User: The target is a DUF371 domain-containing protein from a Thermoproteota archaeon: MLLFPLVHLAFYVRVRDNFVGLIKEIIRAKGHPNITGRHETTIEVTRDPEISPRADCIIGVMADKAVKHISPELKEHLLAGGKIEVMISVEDSVFSFEARGSPKLKLLSDKEIVFRKSTYVDERTIAIEATAAAKDVPRPMIEMLKKGKNLLIEIRAL

The starting design is a 64-residue minibinder: MIDLSALSPEERRIVLQEMADRVQAELERDYYTASARSGLASPEATRRADALERIRDRLRALLR

Predicted structure:
């Protein structure tokens, strides 16, 4: 018996694990003067160009994607309850947190993406049990967003 | 009228959390974005958003 199958299996497993780590989504959005970043349990971005001064959960407007638009591969990972890392970048500043999917996710909204610390799910929810909310976004980053700076959100399957 | 005293403490917590989450989702969907129907500029929409925010905050205070 050749050892080729065992080496091939080890390579396949390593490639598969690396492929899961390559599942990612990039969302681009803009800041807005009404961003406050003070909500205690959620982080949200919207495709809408304008937000109310009351919208203390929203950190980006004019997003190029809503939860309906994320890749099929990331949707499958989230619906399986997979964990994700979320990285938010504004210029040189970076802030990251973790969250998880759920079989109960709907992934139907064409307007928003919501990360929730709770386990509540609606049509806009991309992930639950998030380790951060809008209030945890660094104040210097919030100040840049209030000036209209661009926001990049990277979601990686873990 | 819903009688919360008929629920166990744990059941009461679950119900209150669900109510607070639903109010927050309505605020997010209907009052916080420009894609919400035109009501944010009207006195009626402002009063409703204010009331929903007060209800949400009271529900959260009951959970602390």

What is the site like?

Model: The target's strands supply Thr46, Val114 and Arg116, among others. Its loops supply His39 to Thr41, much of the stretch from Asp48 to Ile58, and Lys111, Ser118, Tyr120 and Arg124. All structures and binding effects here are computed rather than measured.

User: The first mutation is R60D, in the binder's second helix. What does it do to the predicted strength of the complex?

Model: The starting design has no reliable placement on the target, so Arg60 has no contacts to describe. The mutation is predicted to strengthen the complex greatly. Asp60 lies near the target's Glu40, a like charge, so its contacts don't explain the gain. This design becomes the parent sequence, the best so far and the base for further mutations.

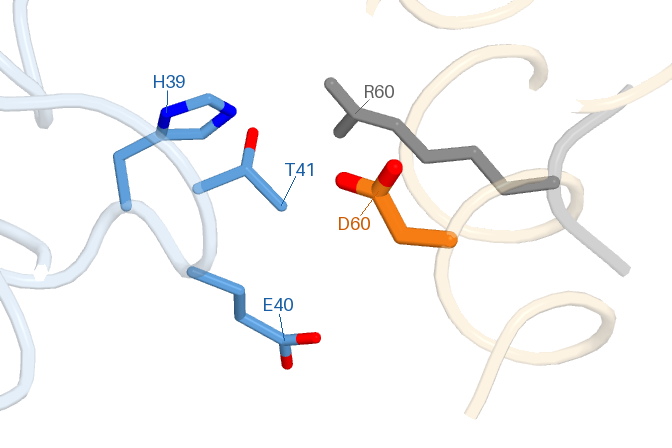
R60D, with the old side chain gray, the new one orange, and target His39, Glu40 and Thr41 blue. Here and below, any dashes link polar atoms that lie close in one sampled model; the discussion ignores those that don't recur across predictions.

User: In the first helix, binder Glu28 forms salt bridges with target Arg116 and Arg124, while the binder's loop residue Ala34 shares a backbone hydrogen bond with target Glu50. Any binding penalty from E28D with A34V?

Model: Yes, a large predicted penalty, with no dependable pose left. The shorter aspartate may not reach the arginines, but the two mutations can't be separated here.

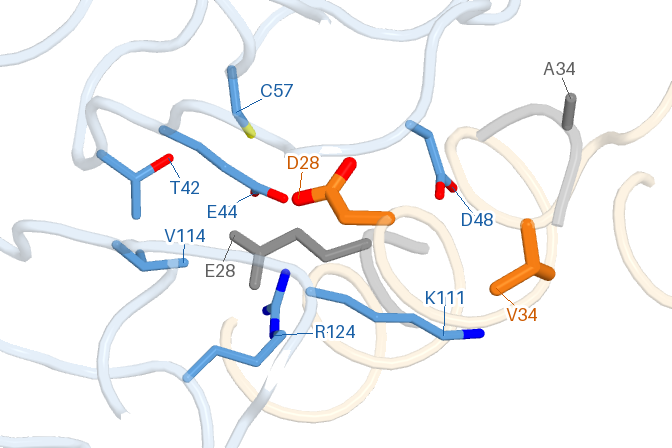
E28D and A34V, with target Glu44, Asp48, Lys111 and Arg124.

User: Ala34 also rests against target Glu50. Is A34P alone a help, a hindrance, or neither?

Model: Neither, as predicted, so it isn't kept. Proline has no backbone NH, and the hydrogen bond disappears. Its ring lies against target Asp48 and Glu50, and binder Tyr32 and Ser35 gain contacts, which may compensate.

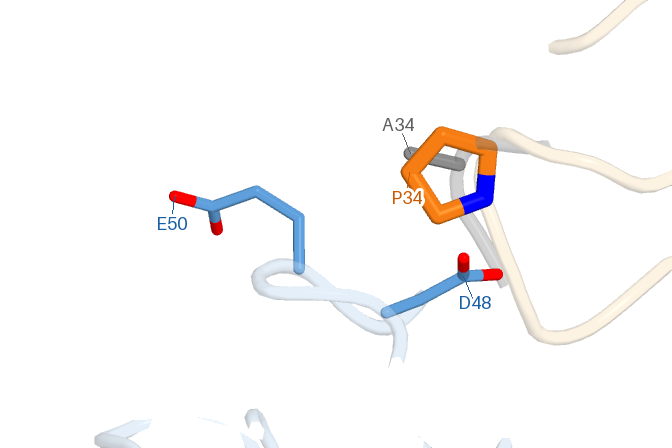
A34P beside target Asp48 and Glu50.

User: In the second helix, binder Asp50 pairs with target Arg54, and binder Arg56 pairs with target Asp56 and touches His39. After D50W and R56K, does the binder attach better?

Model: No, it is predicted to attach far less well, and its placement becomes uncertain. Tryptophan can't form a salt bridge and lysine has less reach than arginine; either could be responsible.

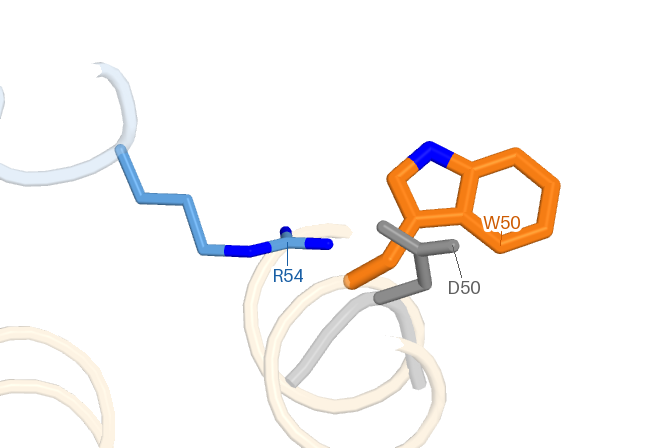
D50W overlaid on the parent's pose, with target Arg54.

User: Next to the salt-bridging Glu28, binder Arg29 sits near a like charge, target Arg124. Quick check on E28D with R29I: gain, loss, or wash?

Model: A large predicted loss, without a credible pose. Any relief from repulsion fails to rescue the design. Both designs carrying E28D fare badly, which casts suspicion on it without isolating it.

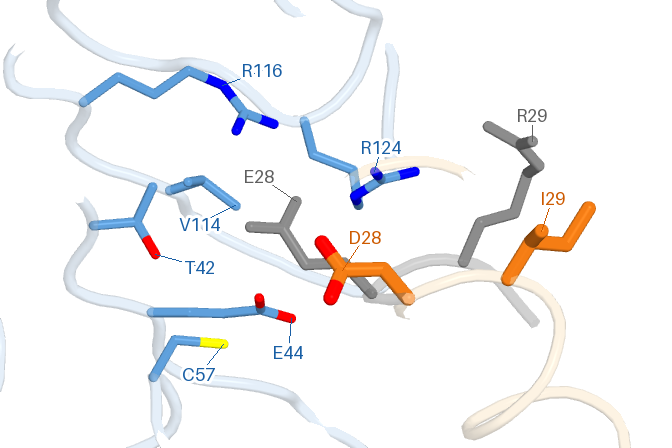
E28D and R29I overlaid on the parent's pose, with target Arg116 and Arg124.

User: Binder Glu53, in the second helix, forms a salt bridge with target Arg54, and Ala34 still meets target Glu50. What does A34P with E53R do to affinity?

Model: It raises predicted affinity, and both mutations enter the parent sequence. Pro34 again touches target Asp48 and Glu50. Arg53 lies along target Arg54, hydrogen-bonds to its backbone and pairs with target Asp56. Since A34P alone is neutral, E53R likely makes the difference, though removing an acid near that aspartate may matter more than the new contacts.

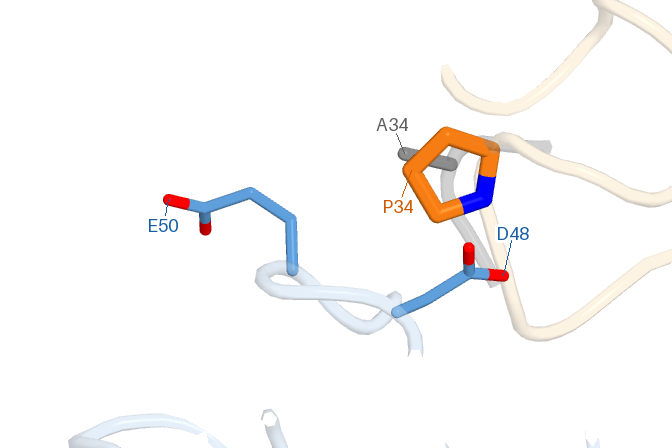
A34P with target Asp48 and Glu50.

User: Binder Glu28 now touches target Val114 as well as both arginines, but lies near the target's acidic Glu44 and Asp122. What does E28A do to the strength of the complex?

Model: It weakens it sharply in the prediction, leaving no trustworthy pose. This single mutation suggests that the salt bridges and packing outweigh repulsion from the nearby acids.

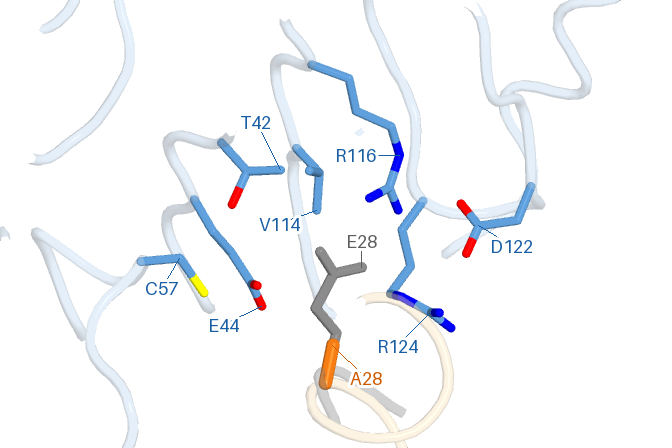
E28A overlaid on the parent's pose, with target Val114, Arg116 and Arg124.

User: Given those acids and arginines around Glu28, any binding penalty from E28K?

Model: Yes, a heavy one is predicted, and the binder has no settled position. Lysine could in principle pair with the acids, but it would probably face the two arginines and be repelled.

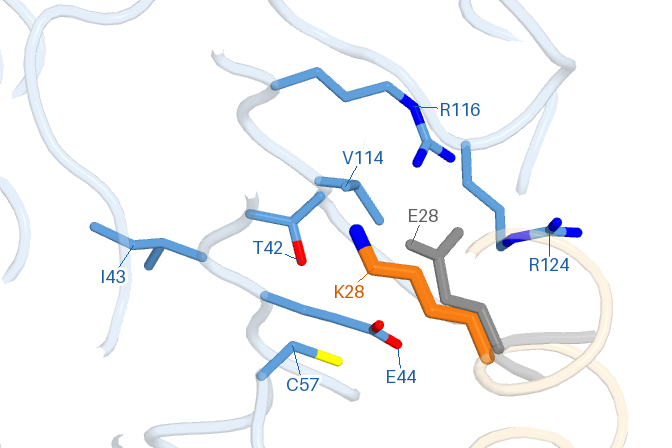
E28K overlaid on the parent's pose, with target Glu44, Arg116 and Arg124.

User: Binder Tyr32, ending the first helix, nestles against target Arg54, Ala55, Cys57 and Ile58, and hydrogen-bonds to the backbone at Ser52 and Arg54. What is your verdict on Y32Q with E28G, which replaces the bridging glutamate?

Model: A major predicted hindrance, with no reliable pose. Glutamine lacks the ring's broad packing surface, and glycine tends to loosen helices. Losing Glu28 is damaging by itself, however, so the cost of Y32Q is unknown.

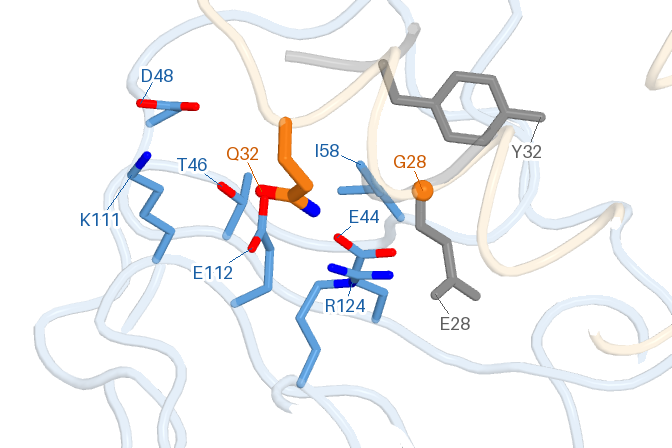
Y32Q and E28G overlaid on the parent's pose, with target Glu44, Ile58 and Arg124.

User: Binder Gln24, in the first helix, touches and hydrogen-bonds to target His39. Does the binder attach better after Q24N?

Model: No, predicted attachment is much poorer, and no clear pose emerges. Asparagine keeps the amide but is one carbon shorter, so reaching the histidine probably matters.

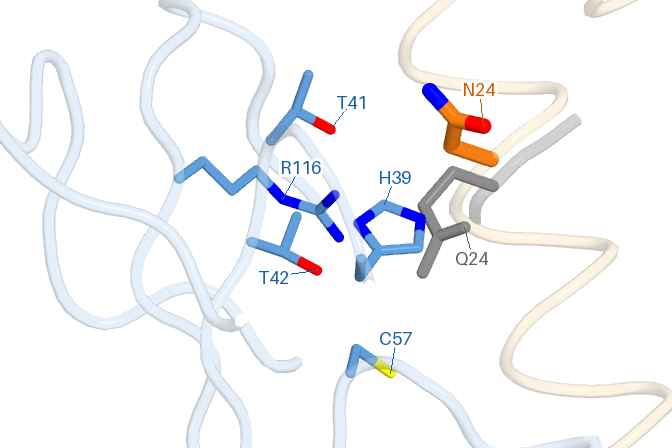
Q24N with target His39, Thr41 and Thr42.

User: Earlier in that helix, Gln17 grazes target Ser118, while Asp21 hydrogen-bonds to that serine and touches target Tyr120. Q17E with D21T: gain, loss, or wash?

Model: A predicted loss. Glu17 makes no lasting contact, and Thr21 keeps the tyrosine contact but drops the hydrogen bond. That missing bond is a plausible cause, though neither mutation is tested alone.

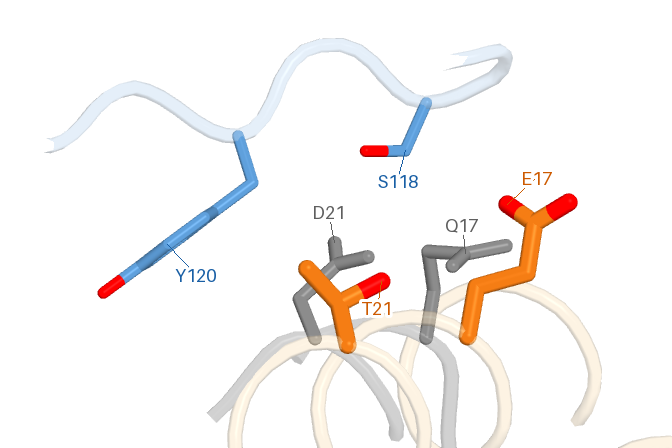
D21T and Q17E with target Ser118 and Tyr120.

User: Binder Arg29 still sits by target Arg124, and Leu40 in the binder's loop touches target Ser52. What does R29Y with L40Q do to affinity?

Model: It greatly reduces predicted affinity. Tyr29 rests against the arginine, but Gln40 has no stable hold on the target. Losing the leucine's packing may outweigh any relief from repulsion, or the tyrosine may itself fit poorly.

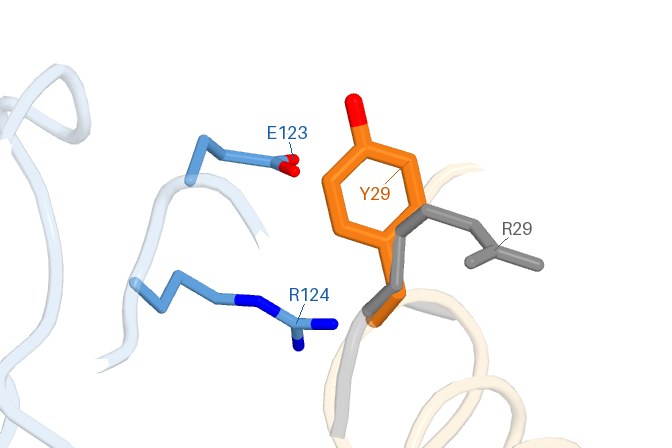
R29Y with target Glu123 and Arg124.

User: The binder's terminal Arg64 forms a salt bridge with target Glu40. What does R64Y do to the strength of the complex?

Model: It is predicted to weaken it. Tyr64 leans on target Thr41, and binder Asp60 is no longer close to target Glu40, but apparently neither change repays the lost salt bridge.

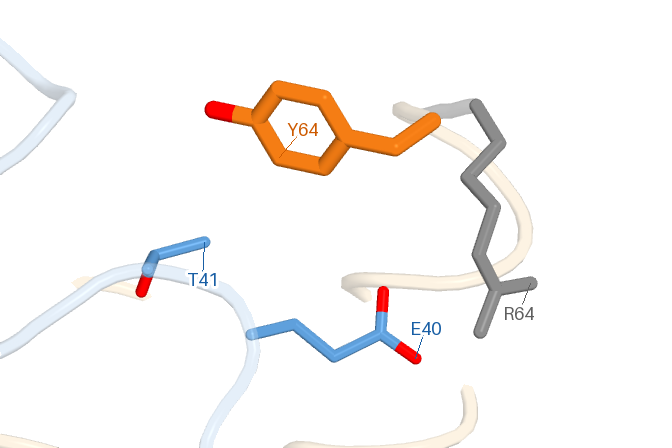
R64Y with target Glu40 and Thr41.

User: Binder Arg53 engages both Arg54 and Asp56 on the target. Any binding penalty from R53G?

Model: None is predicted, and no bonus either, so the parent sequence keeps Arg53. Glycine makes no persistent contact, which suggests the arginine's contacts are dispensable. The earlier gain may therefore owe more to removing Glu53.

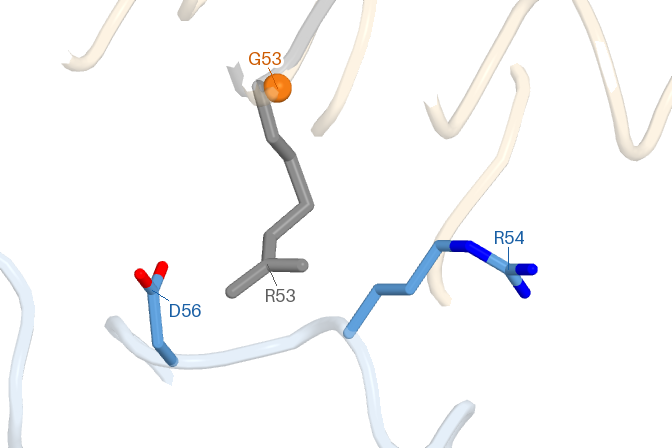
R53G with target Arg54 and Asp56.

User: Where the first helix meets the loop, binder Tyr31 brushes target Ser52, and binder Thr33 touches target Thr46 and hydrogen-bonds to Asp48. Is Y31Q with T33R a help, a hindrance, or neither?

Model: A severe predicted hindrance, with no convincing placement. Arginine may be too bulky for the threonine's spot, although losing Tyr31 could also contribute.

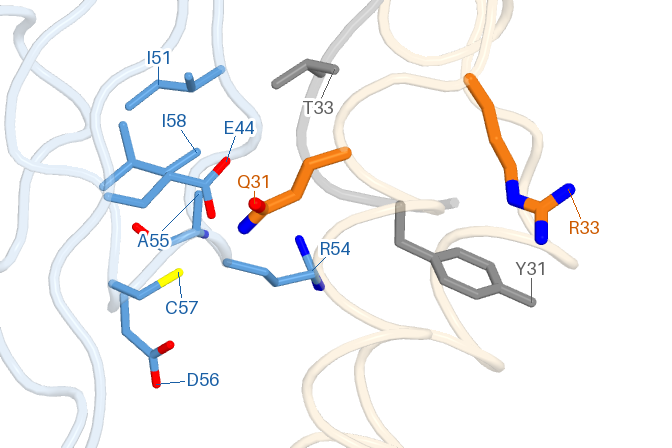
T33R and Y31Q overlaid on the parent's pose, with target Glu44, Ile51 and Ile58.

User: Binder Arg53 and Arg56 both pair with target Asp56. After R53K and R56E, does the binder attach better?

Model: No, it is expected to attach far less well, and its pose is unresolved. Position 53 tolerates even glycine, so the likelier cause is R56E, which would put an acid beside the target's aspartate.

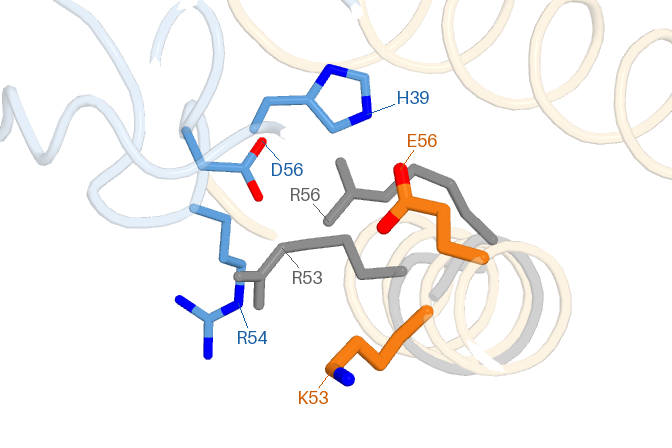
R53K and R56E overlaid on the parent's pose, with target His39, Arg54 and Asp56.

User: Binder Ile14, in the first helix, has no regular target contact, and Thr46, in the second, only skims target Arg54. I14A with T46Q: gain, loss, or wash?

Model: A predicted gain, and both join the parent sequence. Ala14 stays off the target, while Gln46 settles against Arg54. In the binder's loop, Ser35 gains a backbone hydrogen bond to target Lys111, and Leu40 reaches target Ile51. Glutamine's extra length may help, but the credit belongs to the pair.

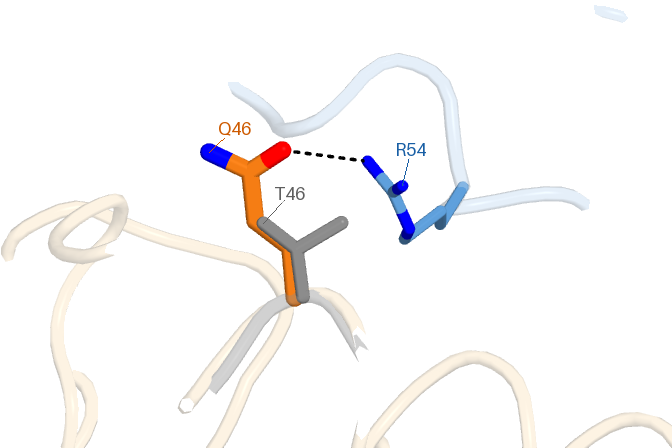
T46Q with target Arg54.

User: Binder Val23, in the first helix, makes no sustained contact with the target. What does V23I do to affinity?

Model: It reduces predicted affinity. Ile23 doesn't engage the target either, so the contacts offer no explanation.

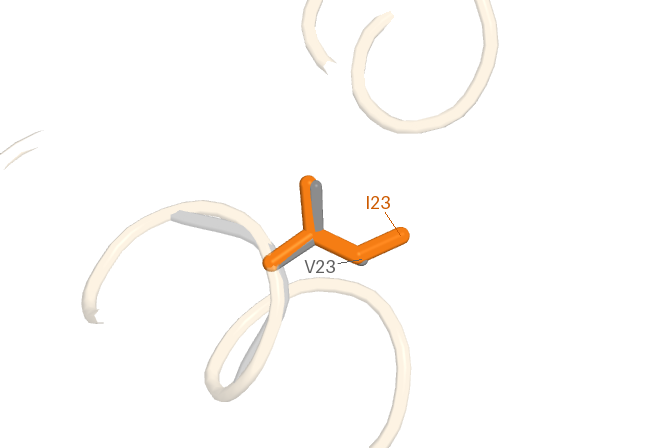
V23I, with no target residue near enough to draw.

User: Binder Gln24 hydrogen-bonds to target His39, and binder Asp60 remains near target Glu40. What does Q24E with D60Y do to the strength of the complex?

Model: It is predicted to weaken it greatly. Glu24 keeps the histidine contacts but brings a negative charge near target Asp56. Tyr60 touches target His39 and hydrogen-bonds to Thr41. The new repulsion, the loss of Asp60, or both may outweigh those added contacts.

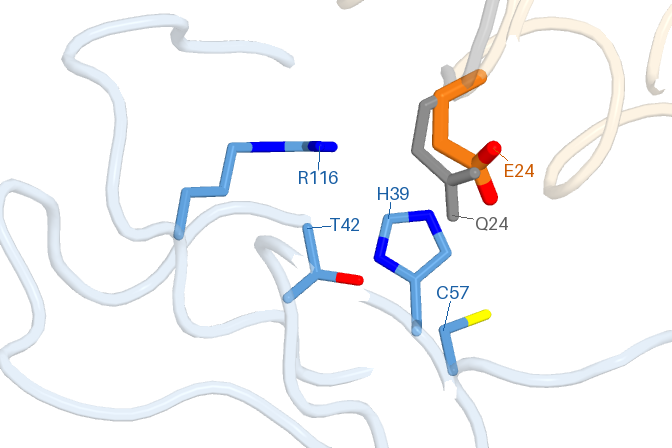
Q24E with target His39, Thr42, Cys57 and Arg116.

User: Which design is best overall?

Model: The one carrying I14A, A34P, T46Q, E53R and R60D. It is predicted to bind far better than the start, with a confidently modelled interface.

Its sequence is: MIDLSALSPEERRAVLQEMADRVQAELERDYYTPSARSGLASPEAQRRADALRRIRDRLDALLR

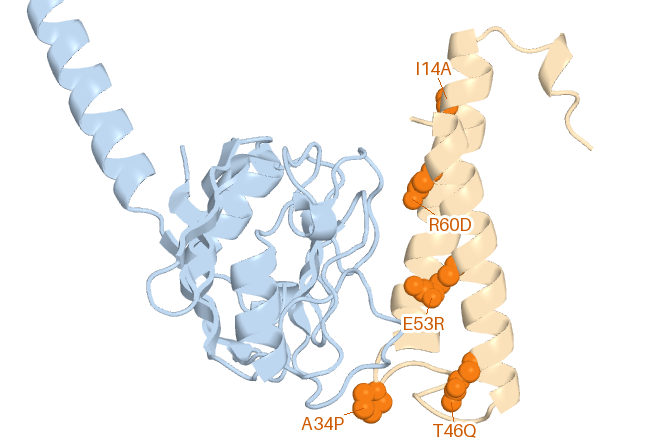
The whole final complex, with the target pale blue, the binder pale orange, and side chains that differ from the start as orange spheres.

User: What does this target want from a binder?

Model: The predictions favor side chains with the charge and reach to meet specific partners. Single mutations support glutamate at binder position 28 for target Arg116 and Arg124, glutamine at 24 for target His39, and arginine at 64 for target Glu40. They also favor aspartate over arginine at 60 and valine over isoleucine at 23, for reasons the contacts don't reveal.

With less certainty, paired mutations favor an aromatic Tyr32 against the target's loop, a small hydrogen-bonding Thr33, a hydrophobic Leu40, and Asp21 beside target Ser118. They also favor binder Gln46 and Asp50 around target Arg54, and binder Arg56 facing target Asp56. Position 34 accepts alanine or proline, and 53 accepts arginine or glycine.

The predictions argue against shortening the side chain at 24, removing or reversing the charge at 28, and probably placing acids near target Asp56.